# Substitutions in an antibody Fv against a Chryseobacterium inhibitor I9 domain-containing protein

The target was an inhibitor I9 domain-containing protein from Chryseobacterium.

Target sequence: MKTYIAVLKKDIDIENLEKELKKKNIKPAAHYTSIGVVKLESEKPVYQKDFEEYFISVEEDKNIKIE

Starting Fv, with heavy (HC) and light (LC) chains each numbered sequentially: VH: EVQLVESGGGLVQPGGSLRLSCAASGFTLSDYPMNWVRQAPGKGLEWVGEIILFGGTITTHYAESVKGRFTISRDDSKNSLYLQMNSLKTEDTAVYYCARQIEGTDPSGKFIHYVDPWGQGTTVTVSS VL: DIVMTQTPLSLSVTPGQPASISCKSSQSLNGIGGAKLLNWVLQKPGQSPQRLIYEASNRASGVPDRFSGSGSGTDFTLKISRVEAEDVGVYYCMQLPGGLTFGQGTKLEIK

Modelled complex:
Amino acid sequence: MKTYIAVLKKDIDIENLEKELKKKNIKPAAHYTSIGVVKLESEKPVYQKDFEEYFISVEEDKNIKIE
Amino acid sequence: EVQLVESGGGLVQPGGSLRLSCAASGFTLSDYPMNWVRQAPGKGLEWVGEIILFGGTITTHYAESVKGRFTISRDDSKNSLYLQMNSLKTEDTAVYYCARQIEGTDPSGKFIHYVDPWGQGTTVTVSS
Amino acid sequence: DIVMTQTPLSLSVTPGQPASISCKSSQSLNGIGGAKLLNWVLQKPGQSPQRLIYEASNRASGVPDRFSGSGSGTDFTLKISRVEAEDVGVYYCMQLPGGLTFGQGTKLEIK
């Protein structure tokens, strides 16, 4: 299980994004609304190309804050 | 208890500068997005800007009305937030509040988002 | 930029009567994980703002159950079932995505 940081595009369809994430077994772990960022958990690599309508970028988070 | 206290307000001439402080107690300021919000006399609340530490990176974001003139910073050793205000205008006359933003999960795992606490405010008057 | 529109901007209410405030956003405030990115904030006379309702419908600690919030997407409502004298103040809806944005405020007065 790895954590990814995805930067959201503006004015996206949140319901469709969640549907597509579930389809690929990707779990949203946090939504930082102030900076438009979601934290994702996945066993498999998460690629921005698979979410072009929703994400500007996706990067693996190797240094996360745990609460 | 969790508390925010603003200070540093005062009377300043147009074109002048002022630095506001916001001291946090009962929580670690760097763990949360922090906001400045202002209220002109007799008017509603207006967001000024925010500062966030995320993944070791500090990000700031400003309302268009203050961009380029105001700078938000913090000093983690003092658990304090700052608002540097330059090139002040009469329209900047307001009570300035700092406020903590919560972006997290409740005990049941539901995502929650709110703002609490708010400080008591500090007054800035920009007048000739 | 998101626009938040409150109606009415002023209410004068007889004690014991209900009050209702509408808030509309120019964009959906639906968030990930079923979140509703809309808060209600109360500013009593001479005081700083205080949290009233979060996640559109959840009362903050200490808020009486005569306050209720509802709505999703772009349309939200705050209701007070029986207004009391201590409820006077200005009510703001506030959205959280991309920076805080407030409605114009609704001033509640006792008639």

Every structure, and every gain, loss or lack of change in binding, was computed rather than measured.

## Mutant 1: glutamate in place of LC Gly33

LC Gly33, in CDR-L1, hydrogen-bonded through its backbone to target Glu18. The predicted effect of glutamate was to leave binding about as it was, so the starting design remained the reference. The backbone bond survived, and new packing against target Pro28 may have been offset by the like charge of Glu18.

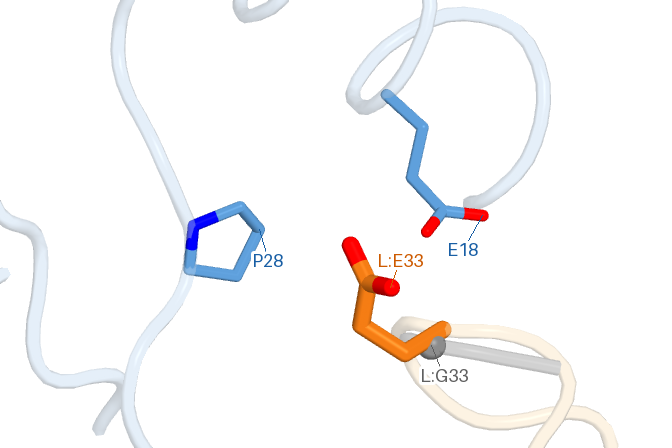
Glutamate (orange) in place of LC Gly33 (gray), with target Glu18 and Pro28 (blue). In every panel, a dashed line is a polar contact in that particular model; the text follows the consensus of the predictions, so the two can differ.

## Mutant 2: arginine in place of HC Gly55, phenylalanine in place of LC Ile32

HC Gly55, in CDR-H2, had no stable contact, while LC Ile32, in CDR-L1, lay against target Ile14, Glu18, Pro28, His31 and Val38. In silico, the pair raised affinity greatly, and this mutant became the reference.

The arginine met target Ile5 and formed a salt bridge with Asp61. The phenylalanine added target Leu8 and Leu17, plausibly filling the largely hydrophobic pocket between helix and strands more completely. HC Gln101 also gained a hydrogen bond to target Thr33. This mutant alone could not apportion the credit.

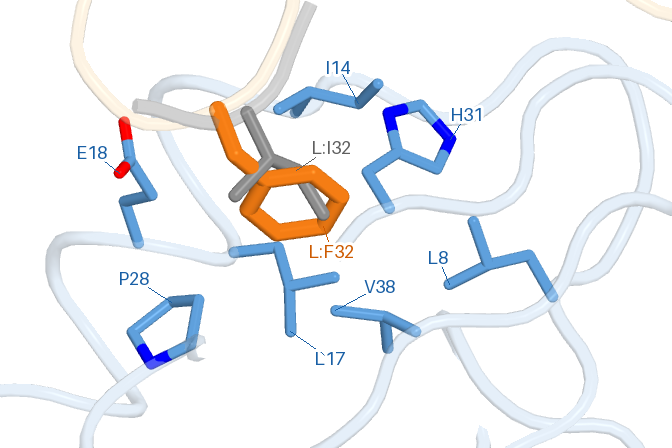
Phenylalanine in place of LC Ile32, with target Leu8, Ile14, Leu17 and Val38.

## Mutant 3: valine in place of HC Phe54

HC Phe54, in CDR-H2, covered target Ile5, Tyr32, Ile35 and Val37. With valine, the Fv was expected to bind about as strongly, and the reference stood. Valine reached only Tyr32, but HC Ile52 now also touched that residue, perhaps compensating.

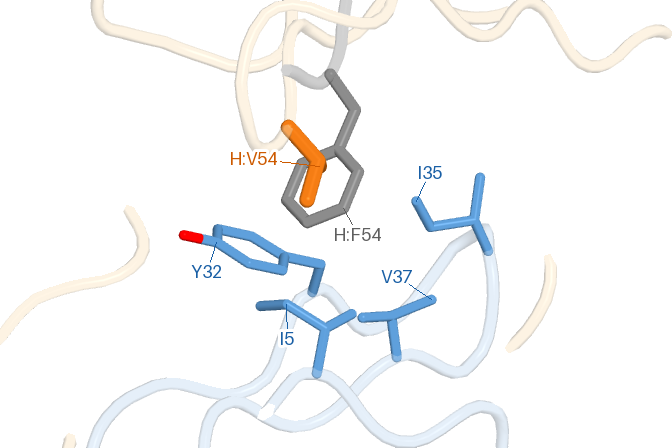
Valine in place of HC Phe54, with target Ile5, Tyr32, Ile35 and Val37.

## Mutant 4: methionine in place of LC Leu37

LC Leu37, in CDR-L1, rested on target Thr33. The methionine mutant was predicted to hold the target about as well as the reference and was not kept. Its contact moved to target His31, apparently an even trade.

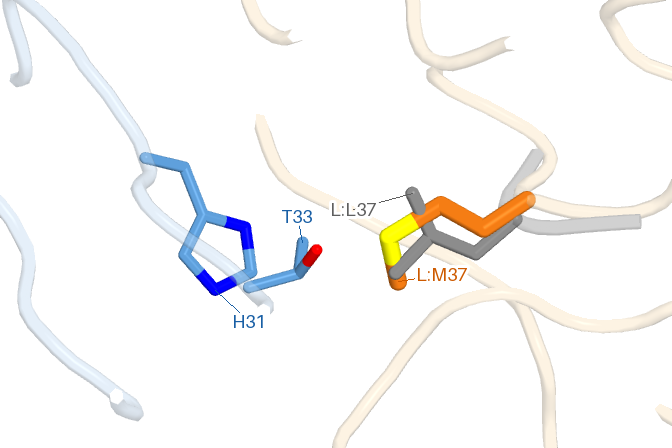
Methionine in place of LC Leu37, with target His31 and Thr33.

## Mutant 5: asparagine in place of HC Pro33

HC Pro33, in CDR-H1, sat against target Ser34. Once asparagine was introduced, the modelled interaction was essentially preserved, and the reference stayed. Asparagine only grazed Ser34, but a new hydrogen bond from HC Gln101 to that serine may have made up the difference.

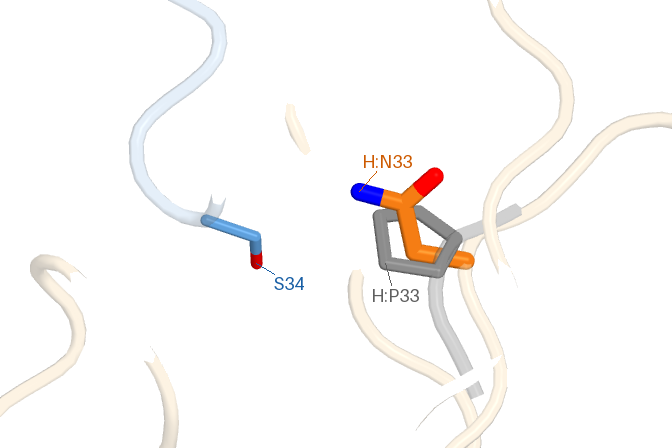
Asparagine in place of HC Pro33, with target Ser34.

## Mutant 6: leucine in place of HC Arg55

HC Arg55 touched target Ile5 and paired with Asp61. Predicted binding with leucine was about the same, leaving the reference unchanged. Leucine kept only the Ile5 contact, suggesting that the salt bridge contributed little.

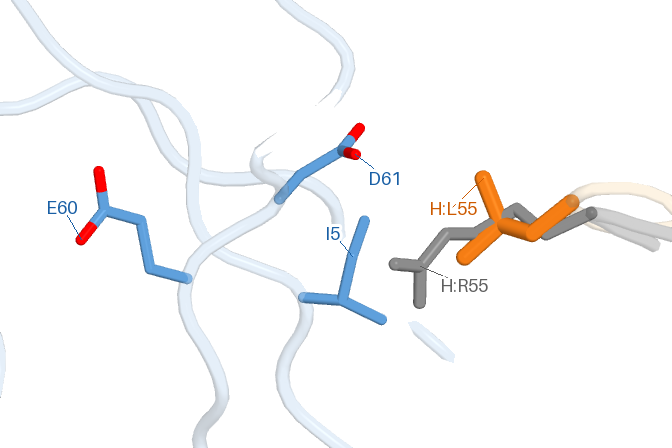
Leucine in place of HC Arg55, with target Ile5, Glu60 and Asp61.

## Mutant 7: glutamine in place of HC Arg55, isoleucine in place of LC Phe32

HC Arg55 engaged target Ile5 and Asp61, and LC Phe32 filled the pocket. The computed effect of replacing both was to weaken binding. Glutamine kept Ile5 without the salt bridge, while isoleucine lost target Leu8, Leu17 and Glu18. Since mutant 6 had tolerated losing the bridge, the emptier pocket seemed the likelier cause.

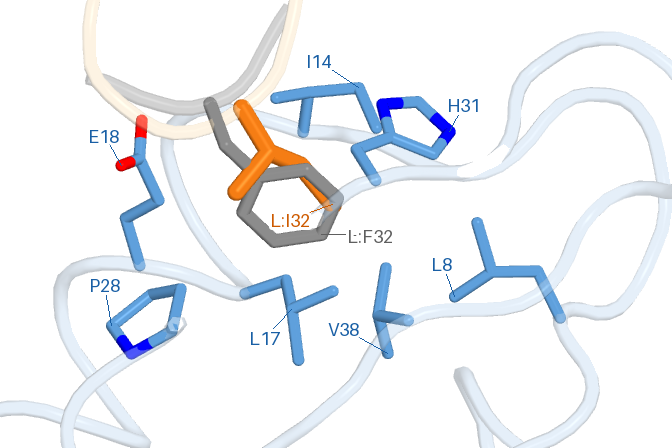
Isoleucine in place of LC Phe32, with target Leu8, Leu17, Glu18 and Val38.

## Mutant 8: tyrosine in place of HC Phe111

HC Phe111, in CDR-H3, lay along target Pro28, Ala29, Ala30 and His31. In silico, tyrosine lowered affinity. It hydrogen-bonded to the Pro28 backbone but packed only against Ala29, and LC Phe32 lost target Leu8. Accommodating the hydroxyl probably cost more in packing than the bond returned.

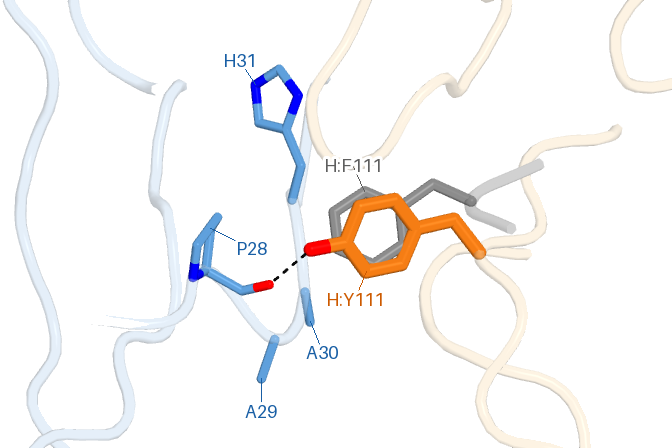
Tyrosine in place of HC Phe111, with target Pro28 through His31.

## Mutant 9: tyrosine in place of HC Phe111, isoleucine in place of LC Leu96

HC Phe111 covered target Pro28 through His31, while LC Leu96, in CDR-L3, brushed target Thr33. With both substitutions, the Fv was expected to bind far less strongly.

Tyrosine again bonded to the Pro28 backbone and lost Ala30 and His31. Isoleucine still only brushed Thr33, which lost its packing with LC Leu37 and its backbone hydrogen bond with LC Gly98. The larger drop than in mutant 8 suggested that the β-branched isoleucine disturbed CDR-L3.

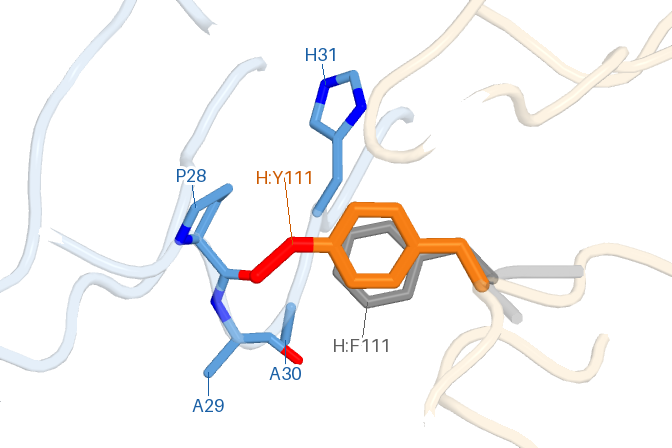
Tyrosine in place of HC Phe111, with target Pro28, Ala29, Ala30 and His31.

## Mutant 10: tyrosine in place of LC Phe32

LC Phe32 sat in the pocket lined by target Leu8, Ile14, Leu17 and Val38. The tyrosine mutant was predicted to hold the target far worse than the reference. Its placement was too uncertain to assign contacts, though burying a hydroxyl among nonpolar side chains was a plausible penalty.

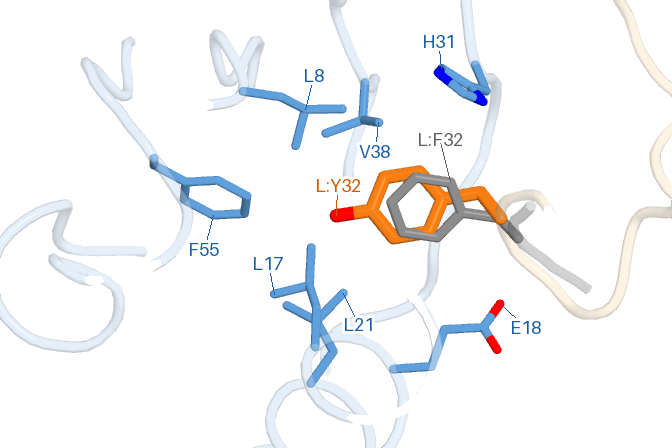
Tyrosine in place of LC Phe32, with target Leu8, Leu17, Leu21, Val38 and Phe55.

## Mutant 11: arginine in place of HC Phe54

HC Phe54 covered target Ile5, Tyr32, Ile35 and Val37. Once arginine was introduced, the modelled interaction was undermined. Only the Tyr32 contact remained, and HC Arg55 lost Ile5. Valine had shed the same three contacts harmlessly, so charge beside this hydrophobic patch, or the disturbed neighbour, was the likelier explanation.

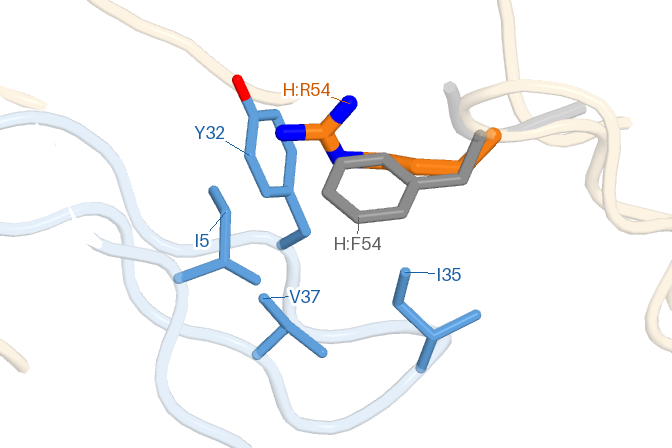
Arginine in place of HC Phe54, with target Ile5, Tyr32, Ile35 and Val37.

## Mutant 12: arginine in place of LC Gly31

LC Gly31, in CDR-L1, lightly touched target Ile14 and Glu18. Predicted binding with arginine was severely impaired. Arginine packed against target Ile14 and His31, but HC Phe111 lost His31, and HC Gln101 and HC His113 lost target Thr33. The added bulk may have pushed the target away from CDR-H3.

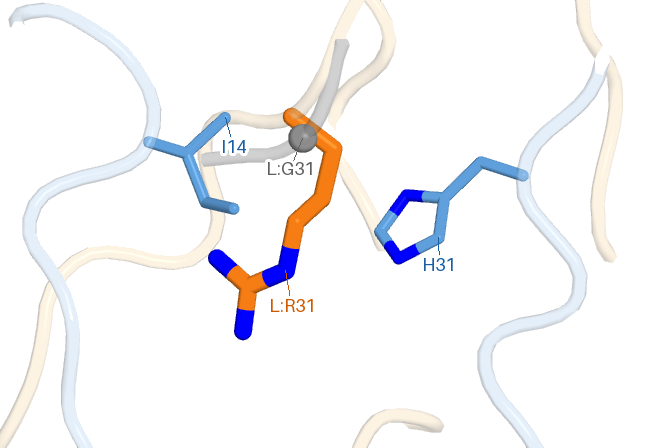
Arginine in place of LC Gly31, with target Ile14 and His31.

## Mutant 13: aspartate in place of HC Glu50

HC Glu50, in CDR-H2, lay against target Ser34. The predicted effect of aspartate was to strengthen binding, and this mutant became the reference. The shorter side chain scarcely reached Ser34, and no new contact explained the gain. It may have eased crowding.

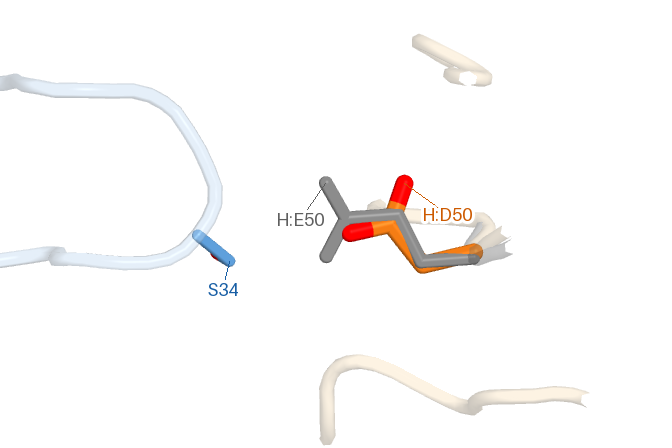
Aspartate in place of HC Glu50, with target Ser34.

## Mutant 14: tyrosine in place of HC Phe54, serine in place of LC Pro97

HC Phe54 covered the hydrophobic patch, and LC Pro97, in CDR-L3, grazed target Thr33. In silico, the pair left affinity about the same and was not kept. Tyrosine retained target Tyr32, Ile35 and Val37 but lost Ile5. Thr33 traded a hydrogen bond with HC Gln101 for one with the LC Leu96 backbone, perhaps an even exchange.

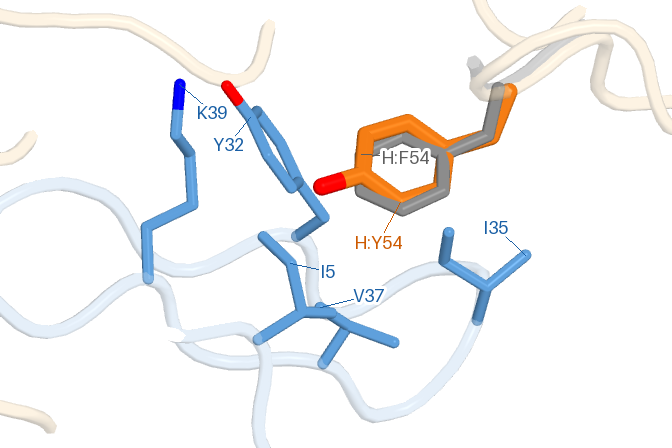
Tyrosine in place of HC Phe54, with target Ile5, Tyr32, Ile35, Val37 and Lys39.

## Mutant 15: isoleucine in place of LC Phe32

LC Phe32 reached into the pocket as far as target Leu8 and Leu17. With isoleucine alone, the Fv was expected to bind less strongly. Contact with both leucines and target Glu18 disappeared, and LC Asn30 stopped packing against target Glu15. This isolated the ring's contribution and supported pocket filling as a source of the gain in mutant 2.

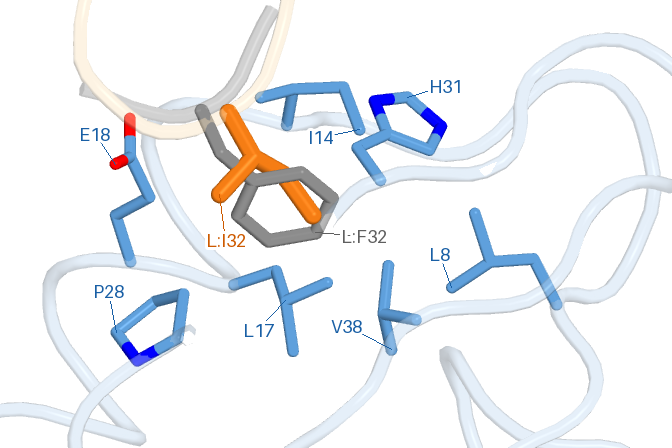
Isoleucine in place of LC Phe32, with target Leu8, Ile14, Leu17 and Glu18.

## Mutant 16: lysine in place of HC Arg55

In this reference, HC Arg55 touched target Ile5 and formed salt bridges with Glu59 and Asp61. The lysine mutant was predicted to hold the target about equally well and was not kept. It lost only Glu59, again suggesting that charge pairing mattered little here.

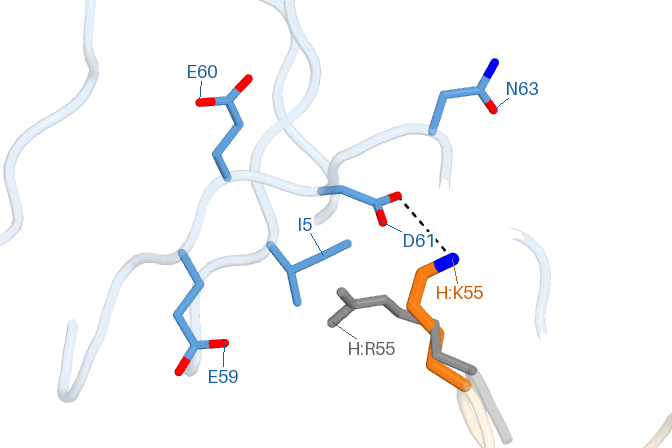
Lysine in place of HC Arg55, with target Ile5, Glu59 and Asp61.

## Mutant 17: leucine in place of LC Pro97

LC Pro97 made only glancing contact with target Thr33. Once leucine was introduced, the modelled interaction was strengthened, and this mutant became the reference.

Leucine merely brushed target Ile14, His31 and Thr33. Thr33 gained a hydrogen bond with the LC Leu96 backbone but lost those with LC Gly98 and HC Gln101, and LC Phe32 lost target Leu8. The same new bond had appeared in mutant 14 without a gain, so the contacts did not clearly explain this one.

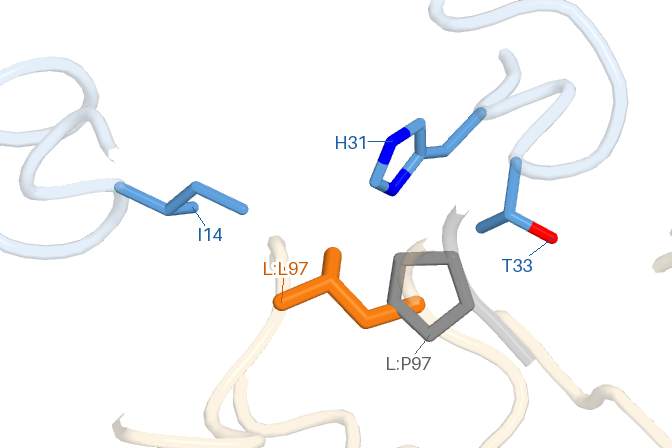
Leucine in place of LC Pro97, with target Ile14, His31 and Thr33.

## The resulting design

Mutant 17 was the best overall, with far better predicted binding than the start. It carried HC Asp50, HC Arg55, LC Phe32 and LC Leu97, and its interface was modelled with confidence.

Final sequence: VH: EVQLVESGGGLVQPGGSLRLSCAASGFTLSDYPMNWVRQAPGKGLEWVGDIILFRGTITTHYAESVKGRFTISRDDSKNSLYLQMNSLKTEDTAVYYCARQIEGTDPSGKFIHYVDPWGQGTTVTVSS VL: DIVMTQTPLSLSVTPGQPASISCKSSQSLNGFGGAKLLNWVLQKPGQSPQRLIYEASNRASGVPDRFSGSGSGTDFTLKISRVEAEDVGVYYCMQLLGGLTFGQGTKLEIK

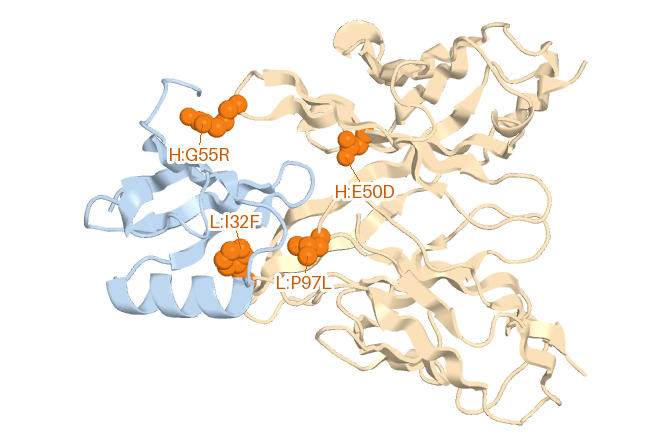
The final complex, with the target pale blue, the Fv pale orange and the substituted side chains as orange spheres.

## What the predictions favored

The clearest preference was for phenylalanine at LC position 32, in the pocket between the target's helix and strands, and at HC position 111, along target Pro28 to Ala30. Polar anchors, never substituted, came from HC Glu103 bonding to target Thr33 and Ser34, HC His113 to the target His31 backbone, and LC Asn30 to target Glu15.

The predictions also favored aspartate over glutamate at HC position 50 and leucine over proline at LC position 97. HC position 54 accepted hydrophobic or aromatic side chains of different sizes, and HC position 55 accepted arginine, lysine or leucine, all of which reached target Ile5.

They disfavored a hydroxyl on either key phenylalanine, the smaller isoleucine in the pocket, arginine in place of HC Phe54 or LC Gly31, and probably isoleucine in place of LC Leu96.